# Side-chain swaps in a minibinder against Mediator subunit 31

The target is subunit 31 of Mediator, the RNA polymerase II coactivator complex, from a Tremellomycetes fungus. Its site is mostly helical, mixing aromatic and polar side chains, with loops alongside.

Target sequence: MQPLPTVLPPPALPDGTVPTRPKERQANLERFQAELEFVQCLANPLYLHELHVQKYFDDPAFLEYLKYLEYWRRPAYVRFIVYPTCLVYLTLLGQPRFRERMGDLGFIHDLMRKADRHHETW

Starting minibinder, 92 residues: NSPYDFFLKIVEHAVRFYQNAFREILRNMDERMRELILEMLRSLYEKGRLSEEDYERLVELFNAGRFEEFIELFFRLGLVLAFNNFYAYVSA

Predicted structure:
């Protein structure tokens, strides 16, 4: 779990609202942390392939969810990103041709070779 | 059509995907894979991503063959990205 900055206000919801009640604030922190982990999983070509196999890219609601995740590019959020490749892939996932290529294991393995050059340890 | 609805669905899917991948690795583990997993755990500890207590508990469960407890603890500690990198490495 990545720590939140101690001197910054709690993260706002992507629509800009800030929950004020304790349970709502806790739920928003849990959403923030889970989405931070999920968006960074998009840096993994094998997971992108899984999303293609399970036909998530054929679901318009999932494509809207990917657009929603673009908020991680805002300065208040991008500083928490450890694997910036996830944002590169998030942009590319807006392209139908890139989403189609996620089914191509040869292409996936090429992406994995690029990821290995950045891998020092786990 | 709420982003929150897809958040819940996708988090659940991602957790299941990585848990199943780890389960398969553990089921088919040879001695080399055992060493790689222990090396990953030590690296996470040395880099400060695991407390000493959590590191020792993960190693204990792993060595005892208590793999479902190991997997549950591993992902509860928020280590999905560490496993993601490990999985890509051993799958390449």
């Amino acid at each position: 779990m990545q720590p939140l900055p101690t001197v910054l206000p709690p993260p706002a919801l992507p629509d800009g609202t800030v929950p004020t009640r304790p349970k709502e604030r806790q739920a928003n922190l849990e959403r923030f942390q889970a989405e931070l982990e999920f968006v960074q999983c998009l840096a993994n070509p094998l997971y992108l392939h899984e999303l293609h196999v399970q036909k998530y890219f054929d679901d318009p609601a999932f494509l809207e969810y990917l657009k929603y995740l673009e908020y991680w590019r805002r300065p208040a959020y991008v500083r928490f990103i450890v694997y910036p490749t996830c944002l590169v892939y998030l942009t590319l996932l807006g392209q139908p041709r890139f989403r189609e290529r996620m089914g191509d294991l040869g292409f996936i393995h090429d992406l994995m070779r690029k990821a290995d050059r950045h891998h020092e340890t786990w | 059509n709420s982003p929150y609805d897809f958040f819940l669905k996708i988090v659940e899917h991602a957790v299941r995907f990585y848990q199943n991948a780890f389960r398969e690795i553990l089921r088919n583990m040879d001695e080399r894979m055992r060493e790689l997993i222990l090396e990953m755990l030590r690296s996470l500890y040395e880099k400060g991503r695991l407390s000493e207590e959590d590191y020792e508990r993960l190693v204990e469960l792993f060595n005892a063959g208590r793999f479902e407890e190991f997997i549950e603890l591993f992902f509860r500690l928020g280590l999905v990205l560490a496993f993601n990198n490990f999985y890509a490495y051993v799958s390449a």

All structures and binding effects here come from evaluating computer-built interfaces, and none is measured. Each step edits the binder and is compared with the incumbent, the best design so far. The start has no reliably modelled position on the target.

## 1. Ala82→Met

Ala82→Met, in helix 5, is predicted to make no real difference. The longer side chain only grazes target Tyr83, and the start remains the incumbent.

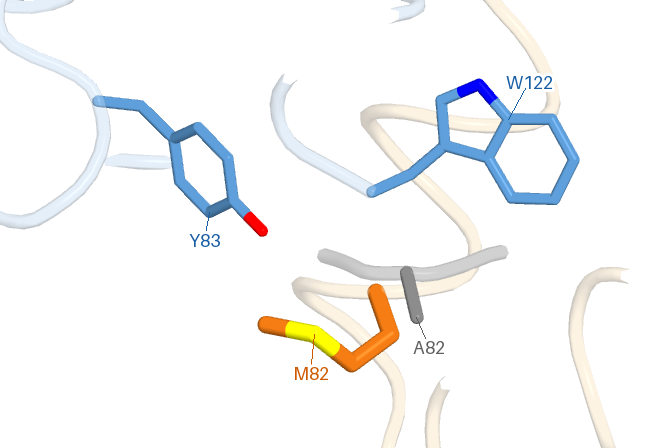
Ala82→Met with target Tyr83 and Trp122, showing the old side chain in gray, the new in orange and target residues in blue. Each close-up shows one of several predicted models, with close polar atoms joined by dashes; the discussion ignores those that don't recur across predictions.

## 2. Leu77→Val

Leu77→Val, in helix 4, leaves expected binding about the same and is not kept. Valine merely brushes target Met1 and Gln2.

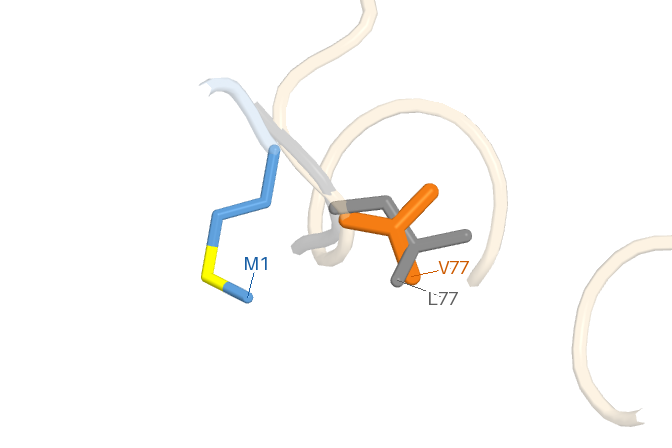
Leu77→Val with target Met1.

## 3. Leu36→Ala

Trimming helix 2 with Leu36→Ala is predicted to be neutral, so the incumbent stays. Neither version docks convincingly, leaving no contacts to interpret.

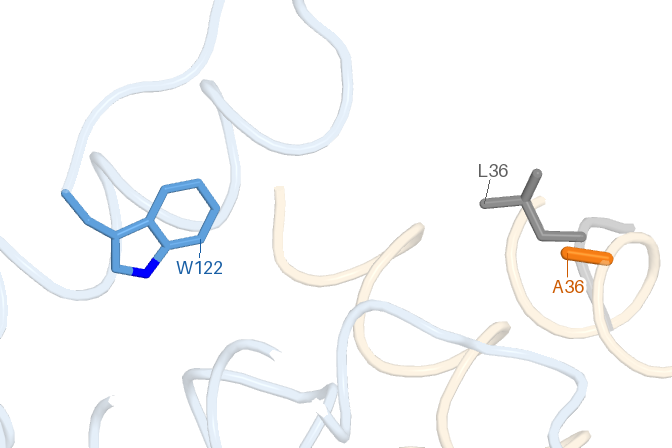
Leu36→Ala with target Trp122.

## 4. Ala88→Asp

Ala88→Asp, in helix 5, is predicted to be damaging and is dropped. Aspartate adds charge and suits helices less well than alanine, but without a dependable complex the cause is uncertain.

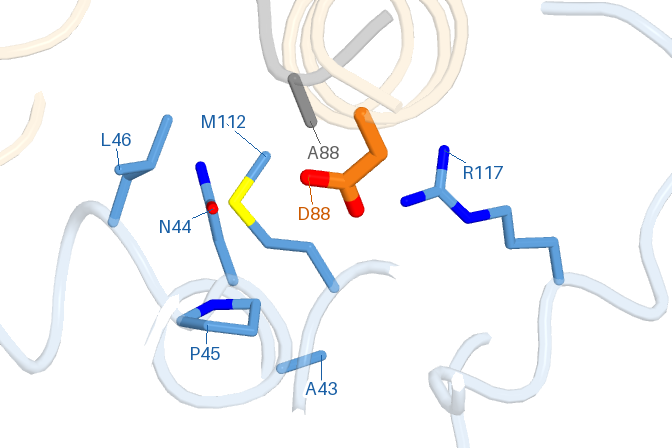
Ala88→Asp with target Asn44, Leu46 and Met112.

## 5. Leu81→Ala

With Leu81→Ala, in helix 5, the design is expected to be a stronger binder and becomes the incumbent. A defined complex appears, in which Ala81 makes a backbone hydrogen bond to target Glu37 and rests against target Gln40 and Tyr83. Leucine's branched side chain may keep the helix from seating.

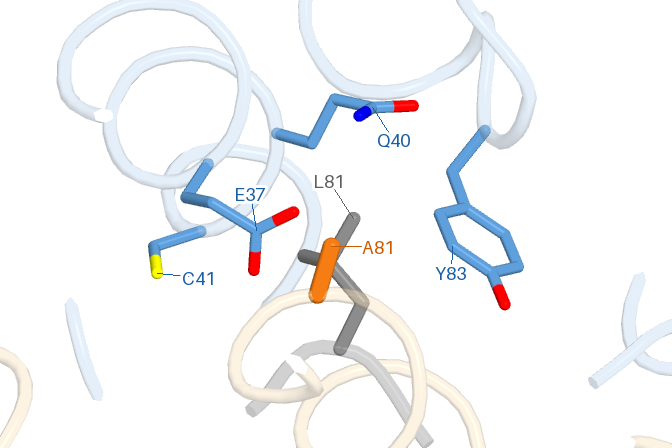
Leu81→Ala with target Glu37, Gln40 and Tyr83.

## 6. Tyr4→Met/Phe17→Asn

Tyr4→Met/Phe17→Asn, in helix 1, is predicted to be severely damaging and is discarded. In the incumbent, Tyr4 lies against target Arg31, and Phe17 against target Tyr47 and Glu50. Without these rings the binder loses its defined placement. They may anchor the helix at both ends, though neither loss is tested alone.

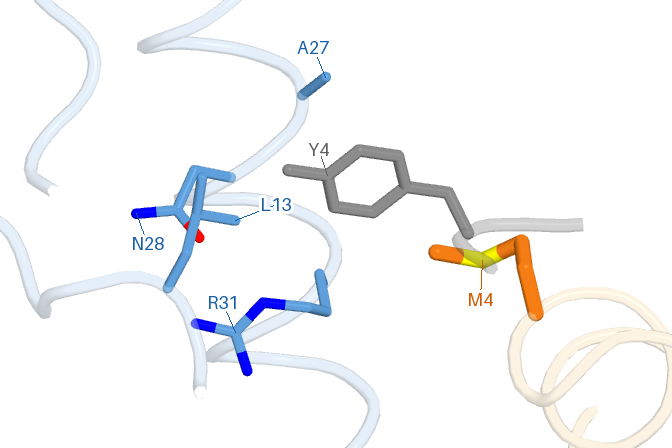
Tyr4→Met with target Ala27 and Arg31.

## 7. Phe7→Ser

Phe7→Ser, in helix 1, is predicted to be advantageous and is carried forward. Phenylalanine presses against target Arg31, Glu35 and Tyr65. Serine gives up the first but hydrogen-bonds to the other two, suggesting that this polar patch prefers a hydroxyl to a nonpolar ring. Binder Asn84 and Asn85 also gain hydrogen bonds to the target backbone at Cys41 and His118, respectively.

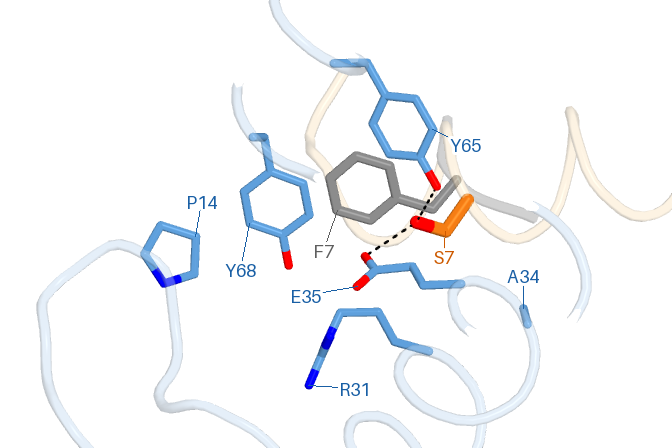
Phe7→Ser with target Arg31, Glu35 and Tyr65.

## 8. Ala14→Asp

The helix 1 variant Ala14→Asp is expected to be a weaker binder and is set aside. Aspartate keeps alanine's contact with target Tyr47 and adds a hydrogen bond. However, binder His13 loses its hold on that tyrosine, and binder Lys47 loses its bond to target Trp122. The new bond seems to cost more than it supplies.

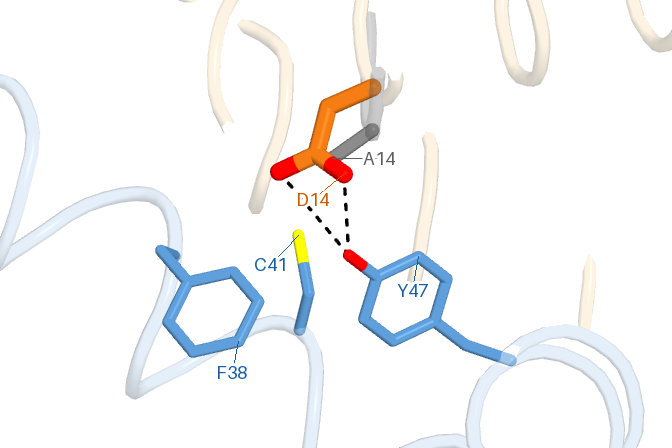
Ala14→Asp with target Phe38, Cys41 and Tyr47.

## 9. Lys47→Ser

Lys47→Ser, in helix 2, is predicted to be tolerated, without displacing the incumbent. Lysine's hydrogen bond to the backbone of target Trp122 disappears, and serine finds no lasting partner. With the bonds from helix 5 rearranging too, that link appears dispensable.

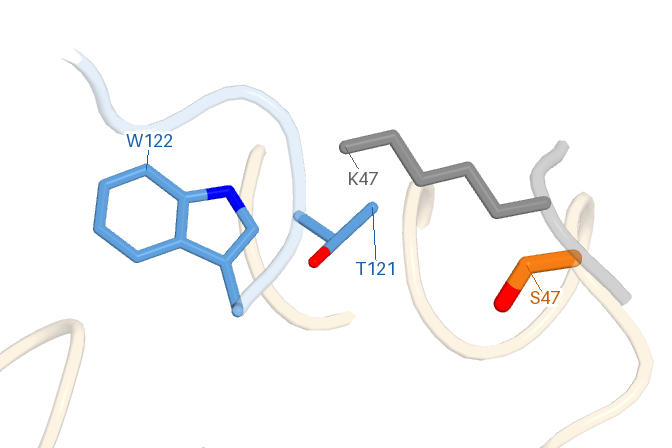
Lys47→Ser with target Thr121 and Trp122.

## 10. Asn84→Leu

Predicted binding hardly moves with Asn84→Leu, in helix 5, and the incumbent stands. Asparagine hydrogen-bonds to target Asn44 and the backbone of target Gln40 and Cys41. Leucine instead leans on target Cys41, Ala43 and Asn44, perhaps replacing polar bonds with packing of similar value.

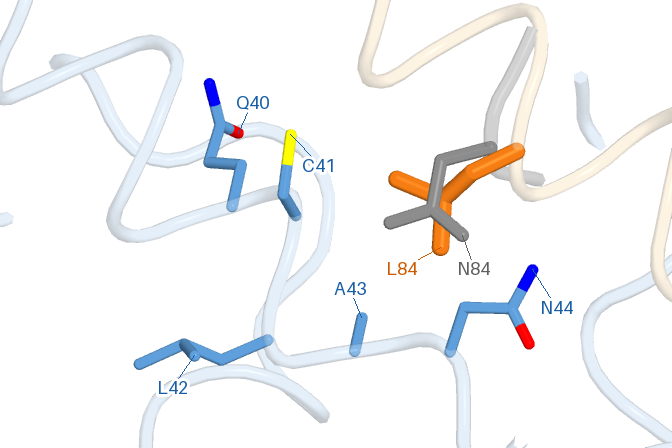
Asn84→Leu with target Cys41, Ala43 and Asn44.

## 11. Asn84→Ser

Asn84→Ser is expected to give a much stronger binder, which becomes the incumbent. Serine gives up asparagine's bonds to target Gln40 and Cys41, but still touches that cysteine and makes a backbone hydrogen bond to target Asn44. Binder Val80 and Ala81 now settle against target Glu37, and binder Ala88 against target Asn44. Being shorter than asparagine or leucine, serine probably lets helix 5 sit closer.

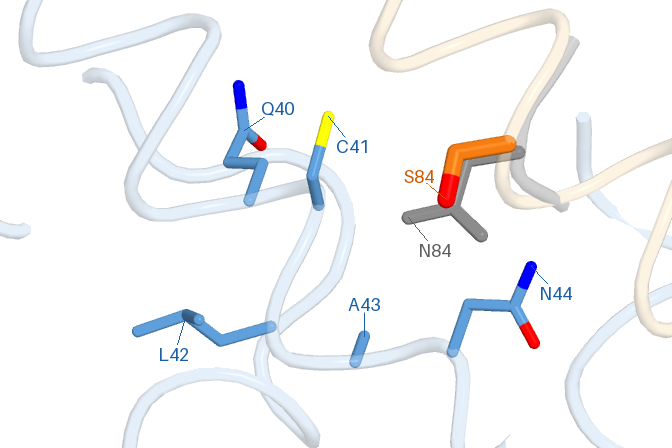
Asn84→Ser with target Gln40, Cys41 and Asn44.

## 12. Ile10→Val/Leu77→His

Ile10→Val/Leu77→His is predicted to be tolerated but is not adopted. On helix 1, Val10 loses isoleucine's reach to target Tyr56 yet stays among target Phe38, Phe62 and Tyr65, which may be enough hydrophobic contact. His77 sheds only a glancing touch on the target's N-terminus.

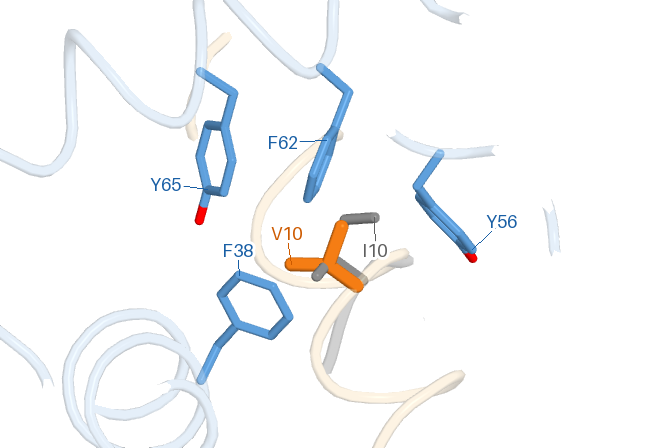
Ile10→Val with target Phe38, Tyr56, Phe62 and Tyr65.

## 13. Asn85→Arg

A weaker binder is expected from Asn85→Arg, in helix 5, so asparagine stays. Both residues contact target Tyr83, but the hydrogen bond to the target backbone moves from His119 to Ala43. Losing that tie to the target's C-terminal loop may account for the decline.

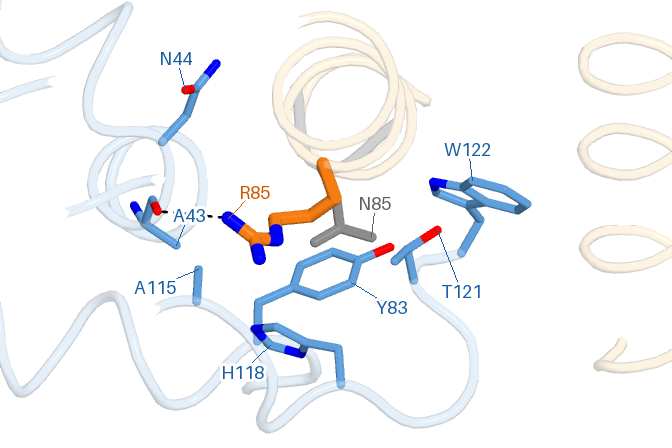
Asn85→Arg with target Ala43 and Tyr83.

## 14. Ala81→Leu

The reversion Ala81→Leu is predicted to be highly damaging and is rejected. Leucine contacts target Gln40, Cys41 and Tyr83, but binder positions 80 and 81 both lose their backbone hydrogen bonds to target Glu37. Binder Val80 and Ser84 also leave target Cys41. As in step 5, leucine seems to wedge the helix out of place.

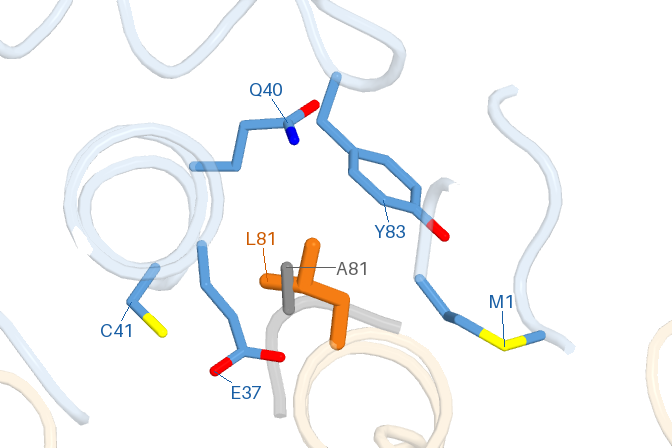
Ala81→Leu with target Glu37, Cys41 and Tyr83.

## 15. Gly78→Leu/Val80→Arg

With Gly78→Leu/Val80→Arg, the design is expected to be a much weaker binder and is dropped. Arg80 turns valine's packing against target Glu37 into a salt bridge, but binder Ala81 loses its grip on that glutamate. Leu78 makes no stable contact and may strain a loop suited to flexible glycine. Either swap could be responsible.

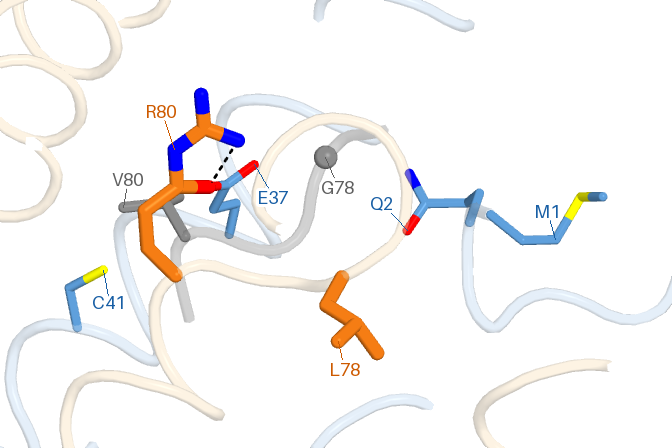
Gly78→Leu/Val80→Arg with target Glu37 and Cys41.

## 16. Phe6→Tyr/Leu8→Lys

Phe6→Tyr/Leu8→Lys, in helix 1, is predicted to be neutral, and the incumbent holds. Tyr6 keeps contact with target Tyr65 while losing target Ala61 and Phe62. Leu8 only skims target Ala34, so little seems lost when lysine finds no partner.

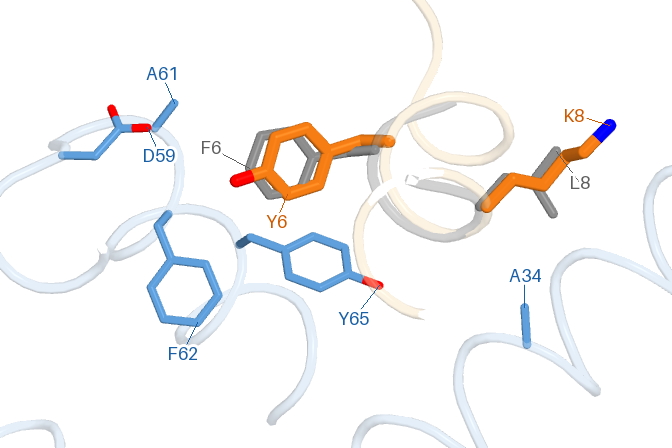
Phe6→Tyr/Leu8→Lys with target Ala34, Phe62 and Tyr65.

## 17. Val11→Tyr/Tyr18→His

Val11→Tyr/Tyr18→His, in helix 1, is predicted to be advantageous, and both swaps join the incumbent. Tyr11 keeps valine's contact with target Ala34 and extends to target Glu37. His18 remains against target Cys41 and Tyr47 but lacks tyrosine's hydrogen bond to target Asn44, which gains one from binder Ser84. Binder His13 also bonds to target Glu50. The gain may reflect broader packing and rearranged bonds, but cannot be assigned to either swap.

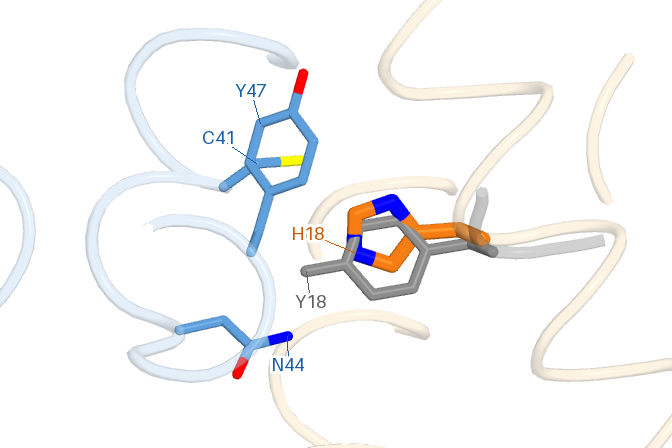
Tyr18→His with target Cys41, Asn44 and Tyr47.

## 18. Ala81→Glu/Ala92→Val

Ala81→Glu/Ala92→Val is predicted to be tolerated, leaving the incumbent in place. Glu81 touches target Gln40 and Tyr83 but brings a like charge near target Glu37, which loses its backbone bonds with binder positions 80 and 81. Compensation may come from binder Tyr11 bonding to that target glutamate, or from the terminal Val92 reaching target Arg113 as well as Met112.

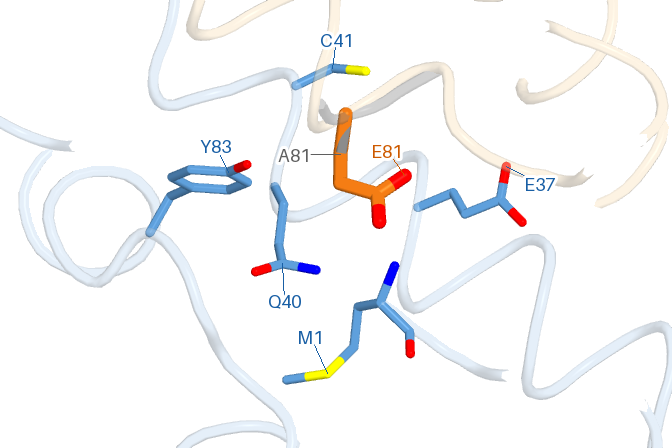
Ala81→Glu with target Glu37, Gln40 and Tyr83.

## The best design and what the target wants

The best design comes from step 17 and carries Phe7→Ser/Val11→Tyr/Tyr18→His/Leu81→Ala/Asn84→Ser. Its interface is confidently modelled, and it is expected to be a much stronger binder than the start.

Final sequence: NSPYDFSLKIYEHAVRFHQNAFREILRNMDERMRELILEMLRSLYEKGRLSEEDYERLVELFNAGRFEEFIELFFRLGLVAAFSNFYAYVSA

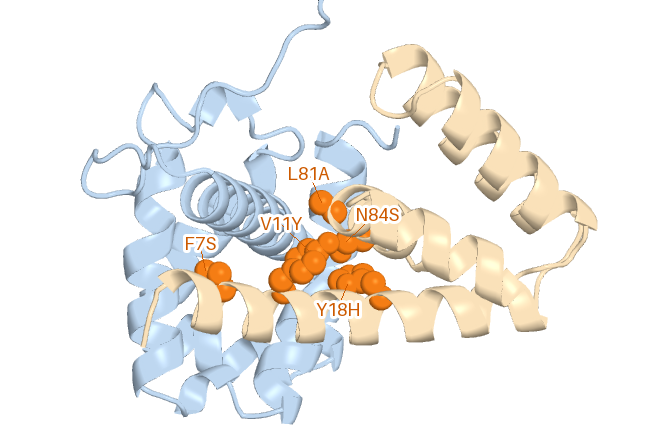
The whole final complex, with the target pale blue, the binder pale orange and side chains that differ from the start as orange spheres.

The predictions favor an interface carried by binder helices 1 and 5. On helix 1, they favor a small hydroxyl at position 7 for target Glu35 and Tyr65, and a branched hydrophobic residue at 10 for the target's aromatic cluster. Binder His13 and Ala14 suit target Tyr47. Aromatic rings at 4 and 17, and tyrosine at 11 with histidine at 18, are supported only as pairs.

On helix 5, the predictions favor a close approach to target Glu37, Cys41 and Asn44, using valine at 80, alanine at 81 and serine at 84, with asparagine at 85 beside target Tyr83. Size alone may not govern position 81, since glutamate is tolerated there alongside binder Val92.

They disfavor leucine at binder position 81, aspartate at 14 or 88, arginine at 85, and leucine at 78 combined with arginine at 80. In these models, an added hydrogen bond or salt bridge is no assurance of a gain when neighboring contacts are lost.